# Mutations in a minibinder against a DUF2513 domain-containing protein

The target is a DUF2513 domain-containing protein from Bacillaceae.

Target sequence: MKRDMELIRKILLHLEEKQDVNNWDSVVIEKYDPKVISYHIKLLYQAGLIEAKPLNTKDSYGMWLAKGLTWDGHDFIDAIKNDNIWAKIKGGIKSKGLELGQVSFAVLKEYAKMELKNILGIDG

Starting binder sequence: GLSEEAEEFEEELREFFQVYNNKMQEYRERGEENSSQAKAAKKQFAKWYEWLMERRREIKEKEEKEKKKKKQ

A model of the two together, with the target as the first chain:
Amino acid sequence: MKRDMELIRKILLHLEEKQDVNNWDSVVIEKYDPKVISYHIKLLYQAGLIEAKPLNTKDSYGMWLAKGLTWDGHDFIDAIKNDNIWAKIKGGIKSKGLELGQVSFAVLKEYAKMELKNILGIDG
Amino acid sequence: GLSEEAEEFEEELREFFQVYNNKMQEYRERGEENSSQAKAAKKQFAKWYEWLMERRREIKEKEEKEKKKKKQ
């Protein structure tokens, strides 16, 4: 199953909006397959961006639950939640002849930080 | 053993329903229980429920097979 970075952004935004950080949540994003959503929850947990756990530990496509963003998860979504920044990132990748799914999660994180620094006028 | 697997599954099923009930309560509190998002949530939980019931059948079949084996 390939990484869907638009779905990842939607999941992170959903978790940022969550009011009750004490409950385990089954994330629902309209028009996405629940197994695809659950796989991305697992990936975000593995990347250290969210607090998450499986309902069923025996199946990699089992139901994954999420509680909230980690500190690093907040930093990441804050950098890409602005639609203009996100559009610039996607446009920059496309201008290089690449697709969003061809860029690693780590590279996207650094690219988002760079765009935020440029907007704020911070050198380096 | 098989009894441990069945007990673990029932715990997972209880948590599944707790997660579902909490999610539906959140929609009700927001006045969104009839929204397209609430309907999508119900469909998602129905699909997870279907997969969990398939797992339940597998566990029950294992137990019946082991019971027959012990009687022989």
């Amino acid at each position: 199953m390939k990484r869907d970075m638009e779905l990842i952004r939607k999941i992170l935004l959903h978790l940022e909006e969550k009011q009750d950080v004490n409950n385990w949540d089954s994330v629902v994003i309209e028009k996405y397959d629940p197994k695809v959503i659950s796989y991305h929850i697992k990936l975000l947990y593995q990347a250290g961006l969210i607090e998450a756990k499986p309902l069923n530990t025996k199946d990699s496509y089992g139901m994954w639950l999420a509680k909230g963003l980690t500190w690093d998860g907040h930093d990441f979504i804050d950098a890409i939640k602005n639609d203009n920044i996100w559009a610039k990132i996607k446009g920059g990748i496309k201008s290089k002849g690449l697709e969003l799914g061809q860029v690693s999660f780590a590279v996207l994180k650094e690219y988002a930080k760079m765009e935020l620094k440029n907007i704020l006028g911070i050198d380096g | 053993g098989l009894s441990e697997e069945a007990e673990e599954f029932e715990e997972e099923l209880r948590e599944f329903f707790q997660v579902y009930n909490n999610k539906m309560q959140e929609y009700r509190e927001r006045g969104e229980e009839n929204s397209s998002q609430a309907k999508a949530a119900k469909k998602q939980f129905a699909k997870w429920y279907e997969w969990l019931m398939e797992r339940r059948r597998e566990i029950k079949e294992k137990e019946e097979k082991e019971k027959k084996k012990k009687k022989q």

All structures and binding outcomes described here are computational predictions, and none comes from an assay.

## A41V

Binder A41, in helix 2, rests against target V28. With valine in its place, predicted binding is weaker than that of the starting design, which remains the parent sequence.

V41 still meets target V28, but binder S36 and Q37 lose their hydrogen bonds to target E30. Valine branches close to the backbone and may fit this helical site awkwardly.

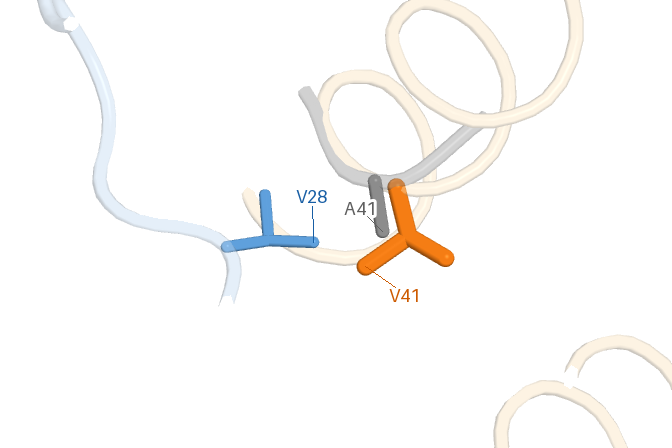
A41V is shown beside target V28, with the old side chain in gray, the new one in orange and the target in blue. Here and below, any dashes link polar atoms that lie close in one sampled model; a bond that most other predictions lack is treated as absent in the text.

## A41Q

The same alanine beside target V28 now becomes glutamine. The predicted effect on binding is neutral, and A41 stays.

Q41 keeps the V28 contact and hydrogen-bonds to the backbone of target S26, while binder K23 loses its own bond to that backbone. The hydrogen bonds to target E30 disappear again, so their loss need not bring a net penalty. Glutamine's flexibility may make it easier to accommodate than valine.

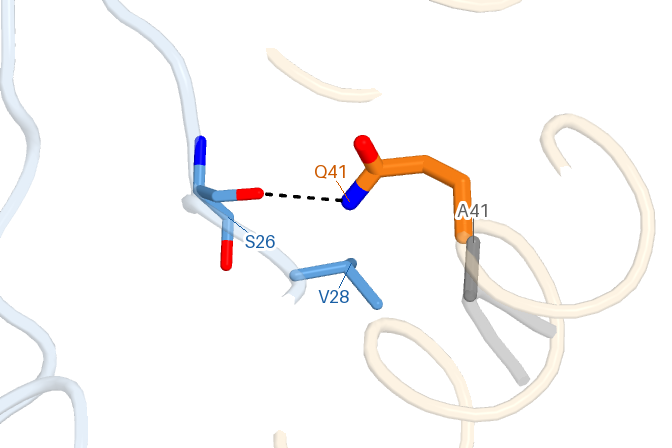
A41Q is shown with target S26 and V28.

## K47F

Binder K47, in helix 2, lies against target P34. The modeled complex suggests that phenylalanine here tightens binding, and K47F enters the parent sequence.

F47 touches target K35 as well as P34. A nonpolar side chain probably suits the proline ring and the hydrocarbon stem of K35, and the mutation also removes a positive charge near that lysine.

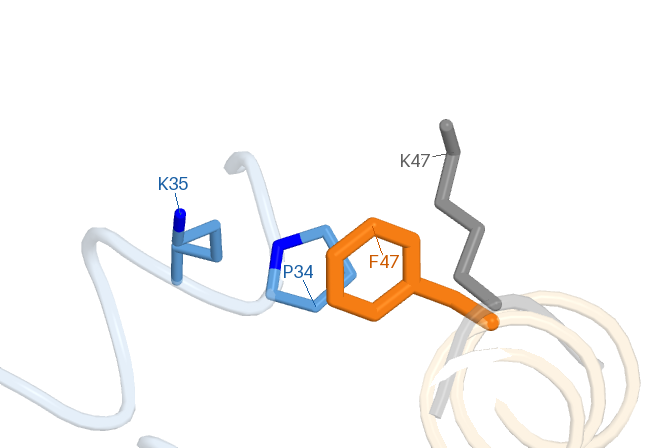
K47F is shown with target P34 and K35.

## K62E

Binder K62, late in helix 2, has no lasting contact with the target. As far as predicted binding goes, reversing its charge is neutral, and the mutation is not kept.

E62 also stays clear of the target, which probably explains the indifference.

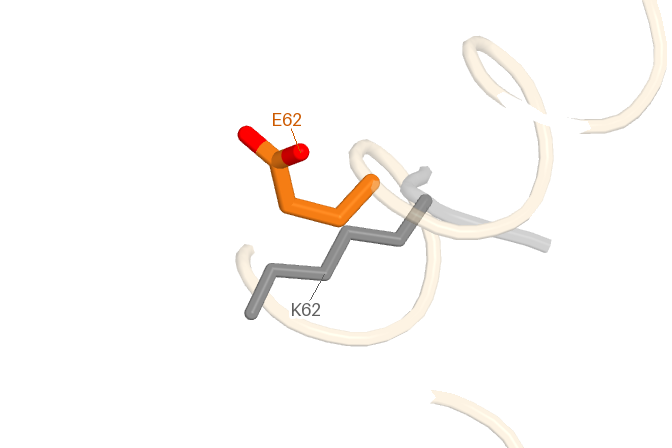
K62E is shown, with no target residue near enough to draw.

## E15L

Binder E15, in helix 1, forms a salt bridge with target K53 and touches target L55. Taken on its own, E15L appears binding-neutral in the prediction, so the parent sequence retains E15.

L15 lies against target W24 and L65 instead, and binder V19 also reaches W24. The new hydrophobic contact seems roughly to repay the lost salt bridge.

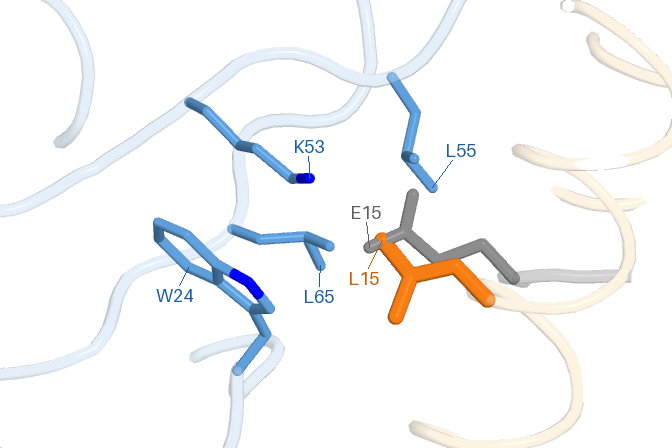
E15L is shown with target W24, K53, L55 and L65.

## E8L+F47M

Binder E8, in helix 1, makes no persistent target contact, while F47 covers target P34 and K35. This variant's predicted binding is on par with that of the parent sequence, and neither mutation is adopted.

L8 stays off the interface, and M47 meets the same residues as phenylalanine. Position 47 therefore seems to call for nonpolar bulk, which need not be aromatic.

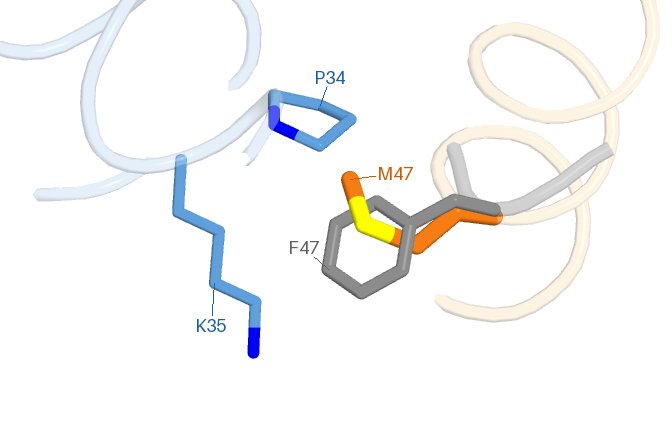
F47M is shown with target P34 and K35.

## K23T+W48Y

Binder K23, in helix 1, forms a salt bridge with target D25, hydrogen-bonds to the S26 backbone and touches V28. Binder W48, in helix 2, spans target P34, K35, S38, G62 and M63. The computed effect of K23T+W48Y on binding is strongly negative, and the parent sequence stands.

T23 only grazes target D25. Y48 retains target P34 and M63 and hydrogen-bonds to the P34 backbone, but gives up the tryptophan's other partners. Binder L52 also leaves target L55. Threonine probably lacks the reach and charge of lysine, and tyrosine the breadth of tryptophan, though their shares of the loss cannot be separated.

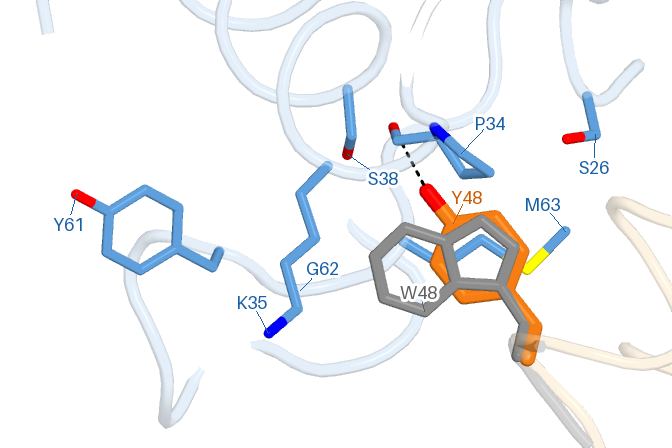
W48Y is shown with target residues including P34, K35, S38, G62 and M63.

## F16Y+A40K

Binder F16, in helix 1, sits against target L55 and M63, while A40, in helix 2, just brushes target V28 and E30. The model suggests that F16Y+A40K loosens binding, and the pair is set aside.

Y16 keeps the same neighbors, and K40 gains a salt bridge with target E30. However, binder S36 and Q37 lose their hydrogen bonds to E30, and binder A41 parts from target V28. The lysine may disturb the local fit, or the tyrosine hydroxyl may be poorly suited to its nonpolar surroundings.

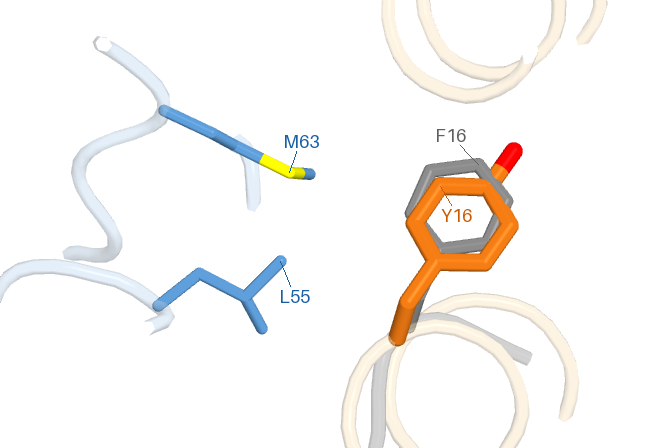
F16Y is shown with target L55 and M63.

## E15V+R55V

Binder E15 pairs with target K53 and touches target L55, and binder R55, in helix 2, hydrogen-bonds to target Y61. For predicted binding, changing both to valine is highly detrimental, and neither mutation is kept.

Binder V15 still touches target L55, and binder V55 touches target Y61, but the salt bridge and hydrogen bond are gone. Unlike leucine, V15 gains no contact with target W24 or L65. The short side chains probably surrender polar interactions for little return, although either could account for most of the loss.

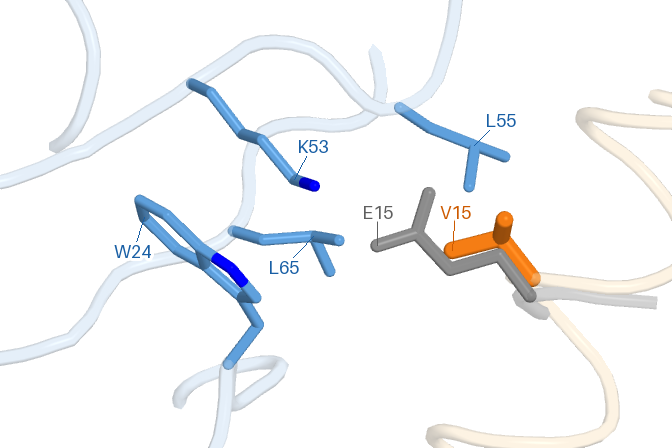
E15V is shown with target W24, K53, L55 and L65.

## E12D+E15L

In helix 1, binder E12 lies against target L55 and N56, and E15 engages target K53 and L55. Taken as a pair, E12D+E15L appears to favor binding in the model, and both mutations join K47F in the parent sequence.

D12 keeps target L55 and adds a hydrogen bond to the N56 backbone. Binder L15 again meets target W24 and L65, with binder V19 joining it at W24. In helix 2, W51 gains contact with target T57 and a backbone-to-backbone hydrogen bond with target K58, while L52 leaves target L55.

Because E15L alone is neutral, the gain seems to depend on D12, by itself or in concert with L15. The shorter aspartate may hold its carboxylate at a better distance from the target backbone.

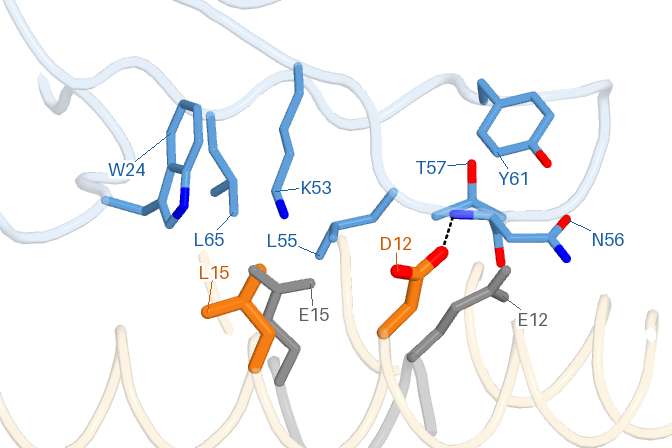
E12D and E15L are shown with target W24, K53, L55, N56, T57, Y61 and L65.

## K23A+Q37R

Binder K23 engages target D25, S26 and V28, and Q37, in helix 2, rests on target E30. Predicted binding of the K23A+Q37R variant is weaker than that of the parent sequence, which is retained.

A23 no longer reaches the target, and R37 only skims target H14, V28 and E30. Contacts elsewhere shift toward target L55 and N56, while binder W51 loses target K35 and K58. Removal of the lysine's salt bridge and hydrogen bond is a plausible cause, though Q37R may contribute.

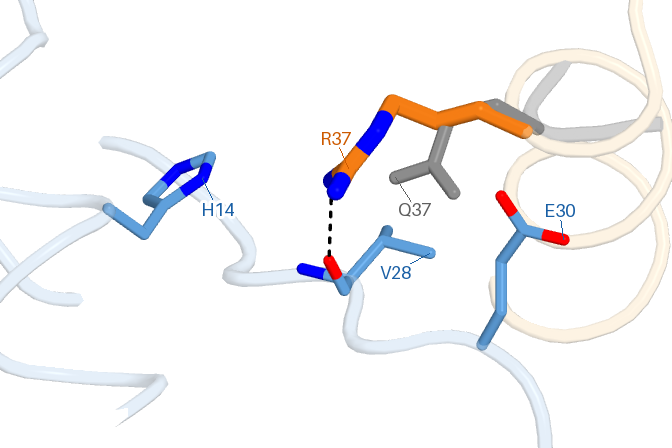
Q37R is shown with target H14, V28 and E30.

## V19Y+W51I

Binder V19 touches target W24 and D25. Binder W51 lies against target K35, T57 and K58 and shares a backbone hydrogen bond with K58. The predicted effect of V19Y+W51I on binding is sharply negative, and the variant is dropped.

Y19 contacts target W24 and L65 while binder L15 loses them, as though the ring displaces its neighbor. I51 has no stable target contact, and binder K23 leaves target V28. New contacts from binder D12 to target N56 and binder L52 to target L55 do not compensate. Crowding in helix 1 and loss of the broad indole in helix 2 may both matter.

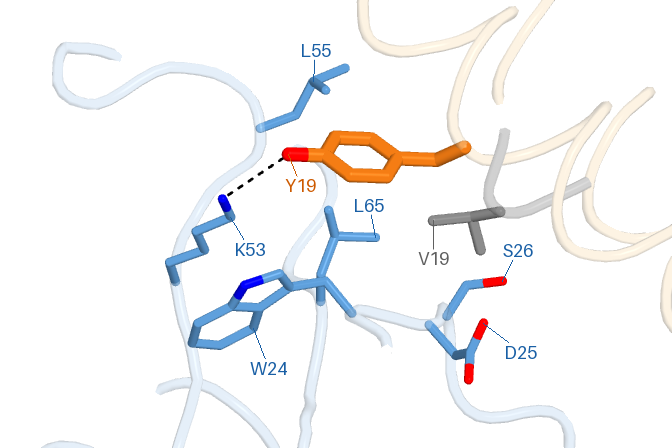
V19Y is shown with target W24, D25, S26, K53, L55 and L65.

## F16V+F45Y

Binder F16 and F45 converge from the two helices on target M63, with F16 also touching target L55 and F45 target S26. The modeled complex suggests that F16V+F45Y loosens binding, so both phenylalanines stay.

V16 retains its partners, but Y45 makes no lasting target contact. Binder W51 also loses target K58, and binder L52 loses target T57. Valine may underfill its site, or the added hydroxyl may push the ring at position 45 out of place.

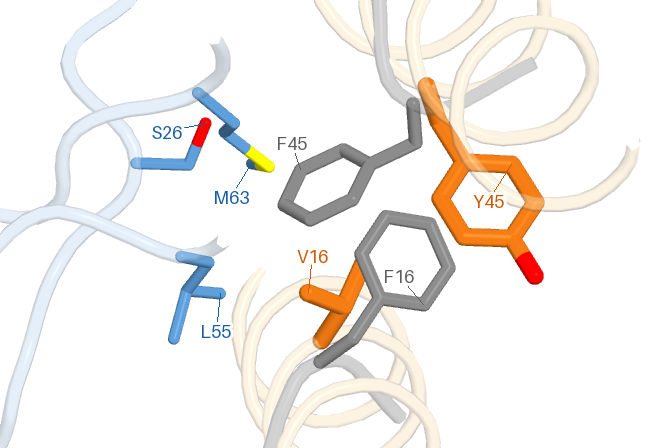
F16V and F45Y are shown with target S26, L55 and M63.

## E5D+Q44E

Binder E5, early in helix 1, has no regular target partner. Binder Q44, in helix 2, hydrogen-bonds to target S26 and the V27 backbone and touches V28 and P34. As far as computed binding goes, E5D+Q44E is detrimental, and it is not carried forward.

D5 makes only glancing contact with target N56. E44 keeps the glutamine's contacts except the bond to target V27. An amide can donate a hydrogen bond to a backbone carbonyl and a carboxylate cannot, which may explain the loss, although Q44E is not tested alone.

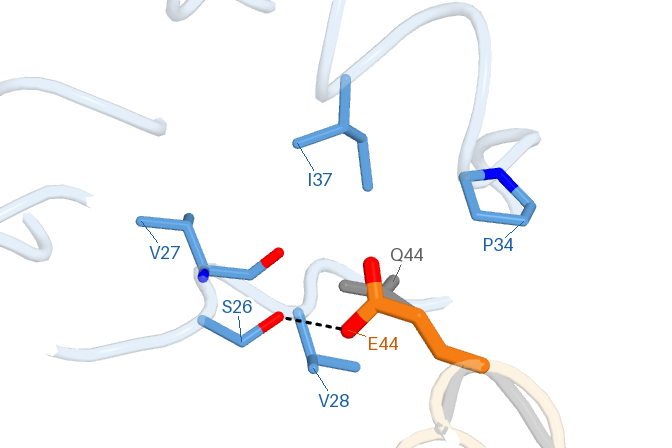
Q44E is shown with target S26, V27, V28, P34 and I37.

## R55E

In the current parent sequence, binder R55 lies along target N56 and T57. Taken on its own, R55E appears to disfavor binding in the prediction, and arginine stays.

E55 hydrogen-bonds to target N56 but sits near the like charge of target D59, and binder W51 loses its hold on target T57 and K58. Repulsion probably unsettles the fit against this target loop.

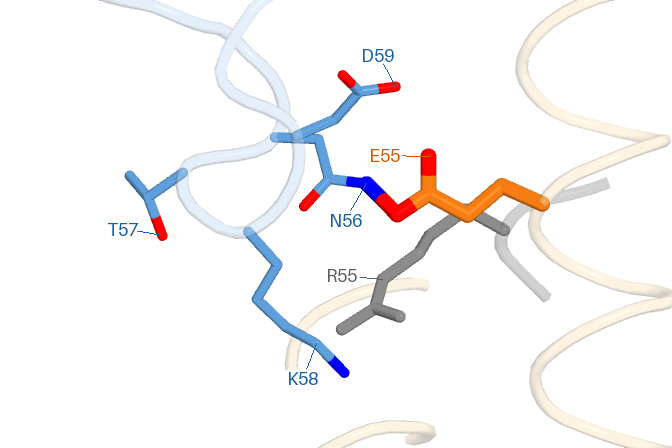
R55E is shown with target N56, T57, K58 and D59.

## I59L

Binder I59, in helix 2, makes no sustained contact with the target. The I59L variant is predicted to bind more weakly than the parent sequence, which is unchanged.

L59 is also off the interface, yet binder W51 gains target G62 while losing K35, T57 and the backbone bond to K58. The effect may be indirect, as the contacts at position 59 do not explain it.

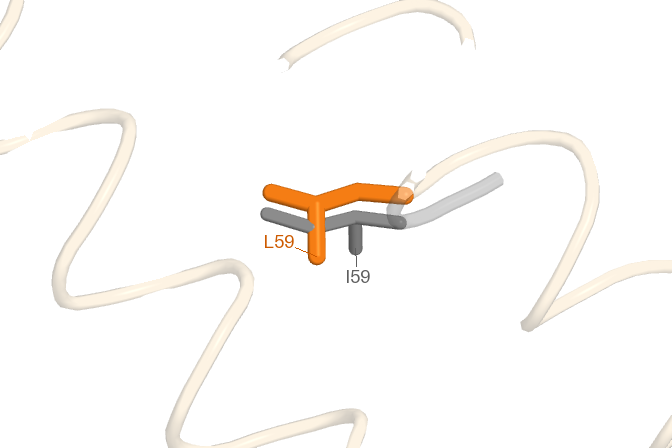
I59L is shown, with no target residue near enough to draw.

## The resulting design and what the target wants

The best design overall carries E12D+E15L+K47F. It is predicted to bind far better than the starting design, and its interface is modeled with confidence.

Final binder sequence: GLSEEAEEFEEDLRLFFQVYNNKMQEYRERGEENSSQAKAAKKQFAFWYEWLMERRREIKEKEEKEKKKKKQ

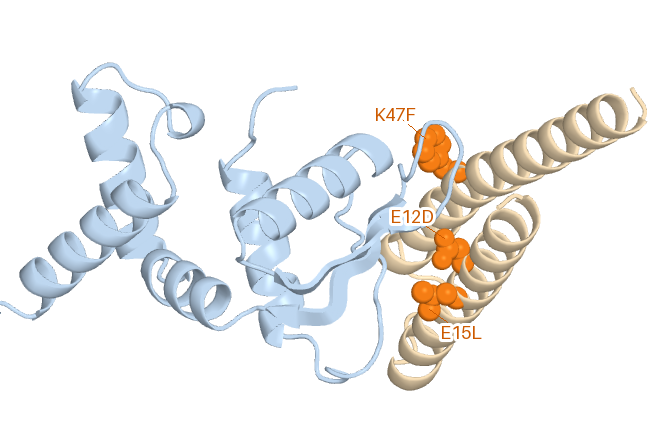
The final complex is shown with the target in pale blue, the binder in pale orange and the side chains that differ from the start as orange spheres.

The predictions favor a broad nonpolar surface built from both binder helices. In helix 1, L15 and a compact V19 meet target W24, and F16 covers target L55 and M63. In helix 2, F45 and W48 share target M63, phenylalanine or methionine at position 47 covers target P34 and K35, and W51 links target K35 to the loop at T57 and K58.

Around this surface, they favor polar groups that can reach the target backbone: binder D12, in the company of L15, at target N56, binder Q44 at target V27, and binder K23 at target S26, with its salt bridge to D25. Alanine or glutamine serves at binder position 41, while positions 8 and 62 appear tolerant of the changes tried.

Single mutations in the models argue against valine at binder position 41, glutamate at 55 near target D59, and leucine at 59. With less certainty about the individual causes, paired mutations argue against shrinking binder K23, W48 or W51, enlarging V19, replacing F16 or F45, making Q44 acidic, or placing valines at positions 15 and 55. A new salt bridge or hydrogen bond does not by itself ensure better predicted binding, and has to be weighed against the contacts it displaces.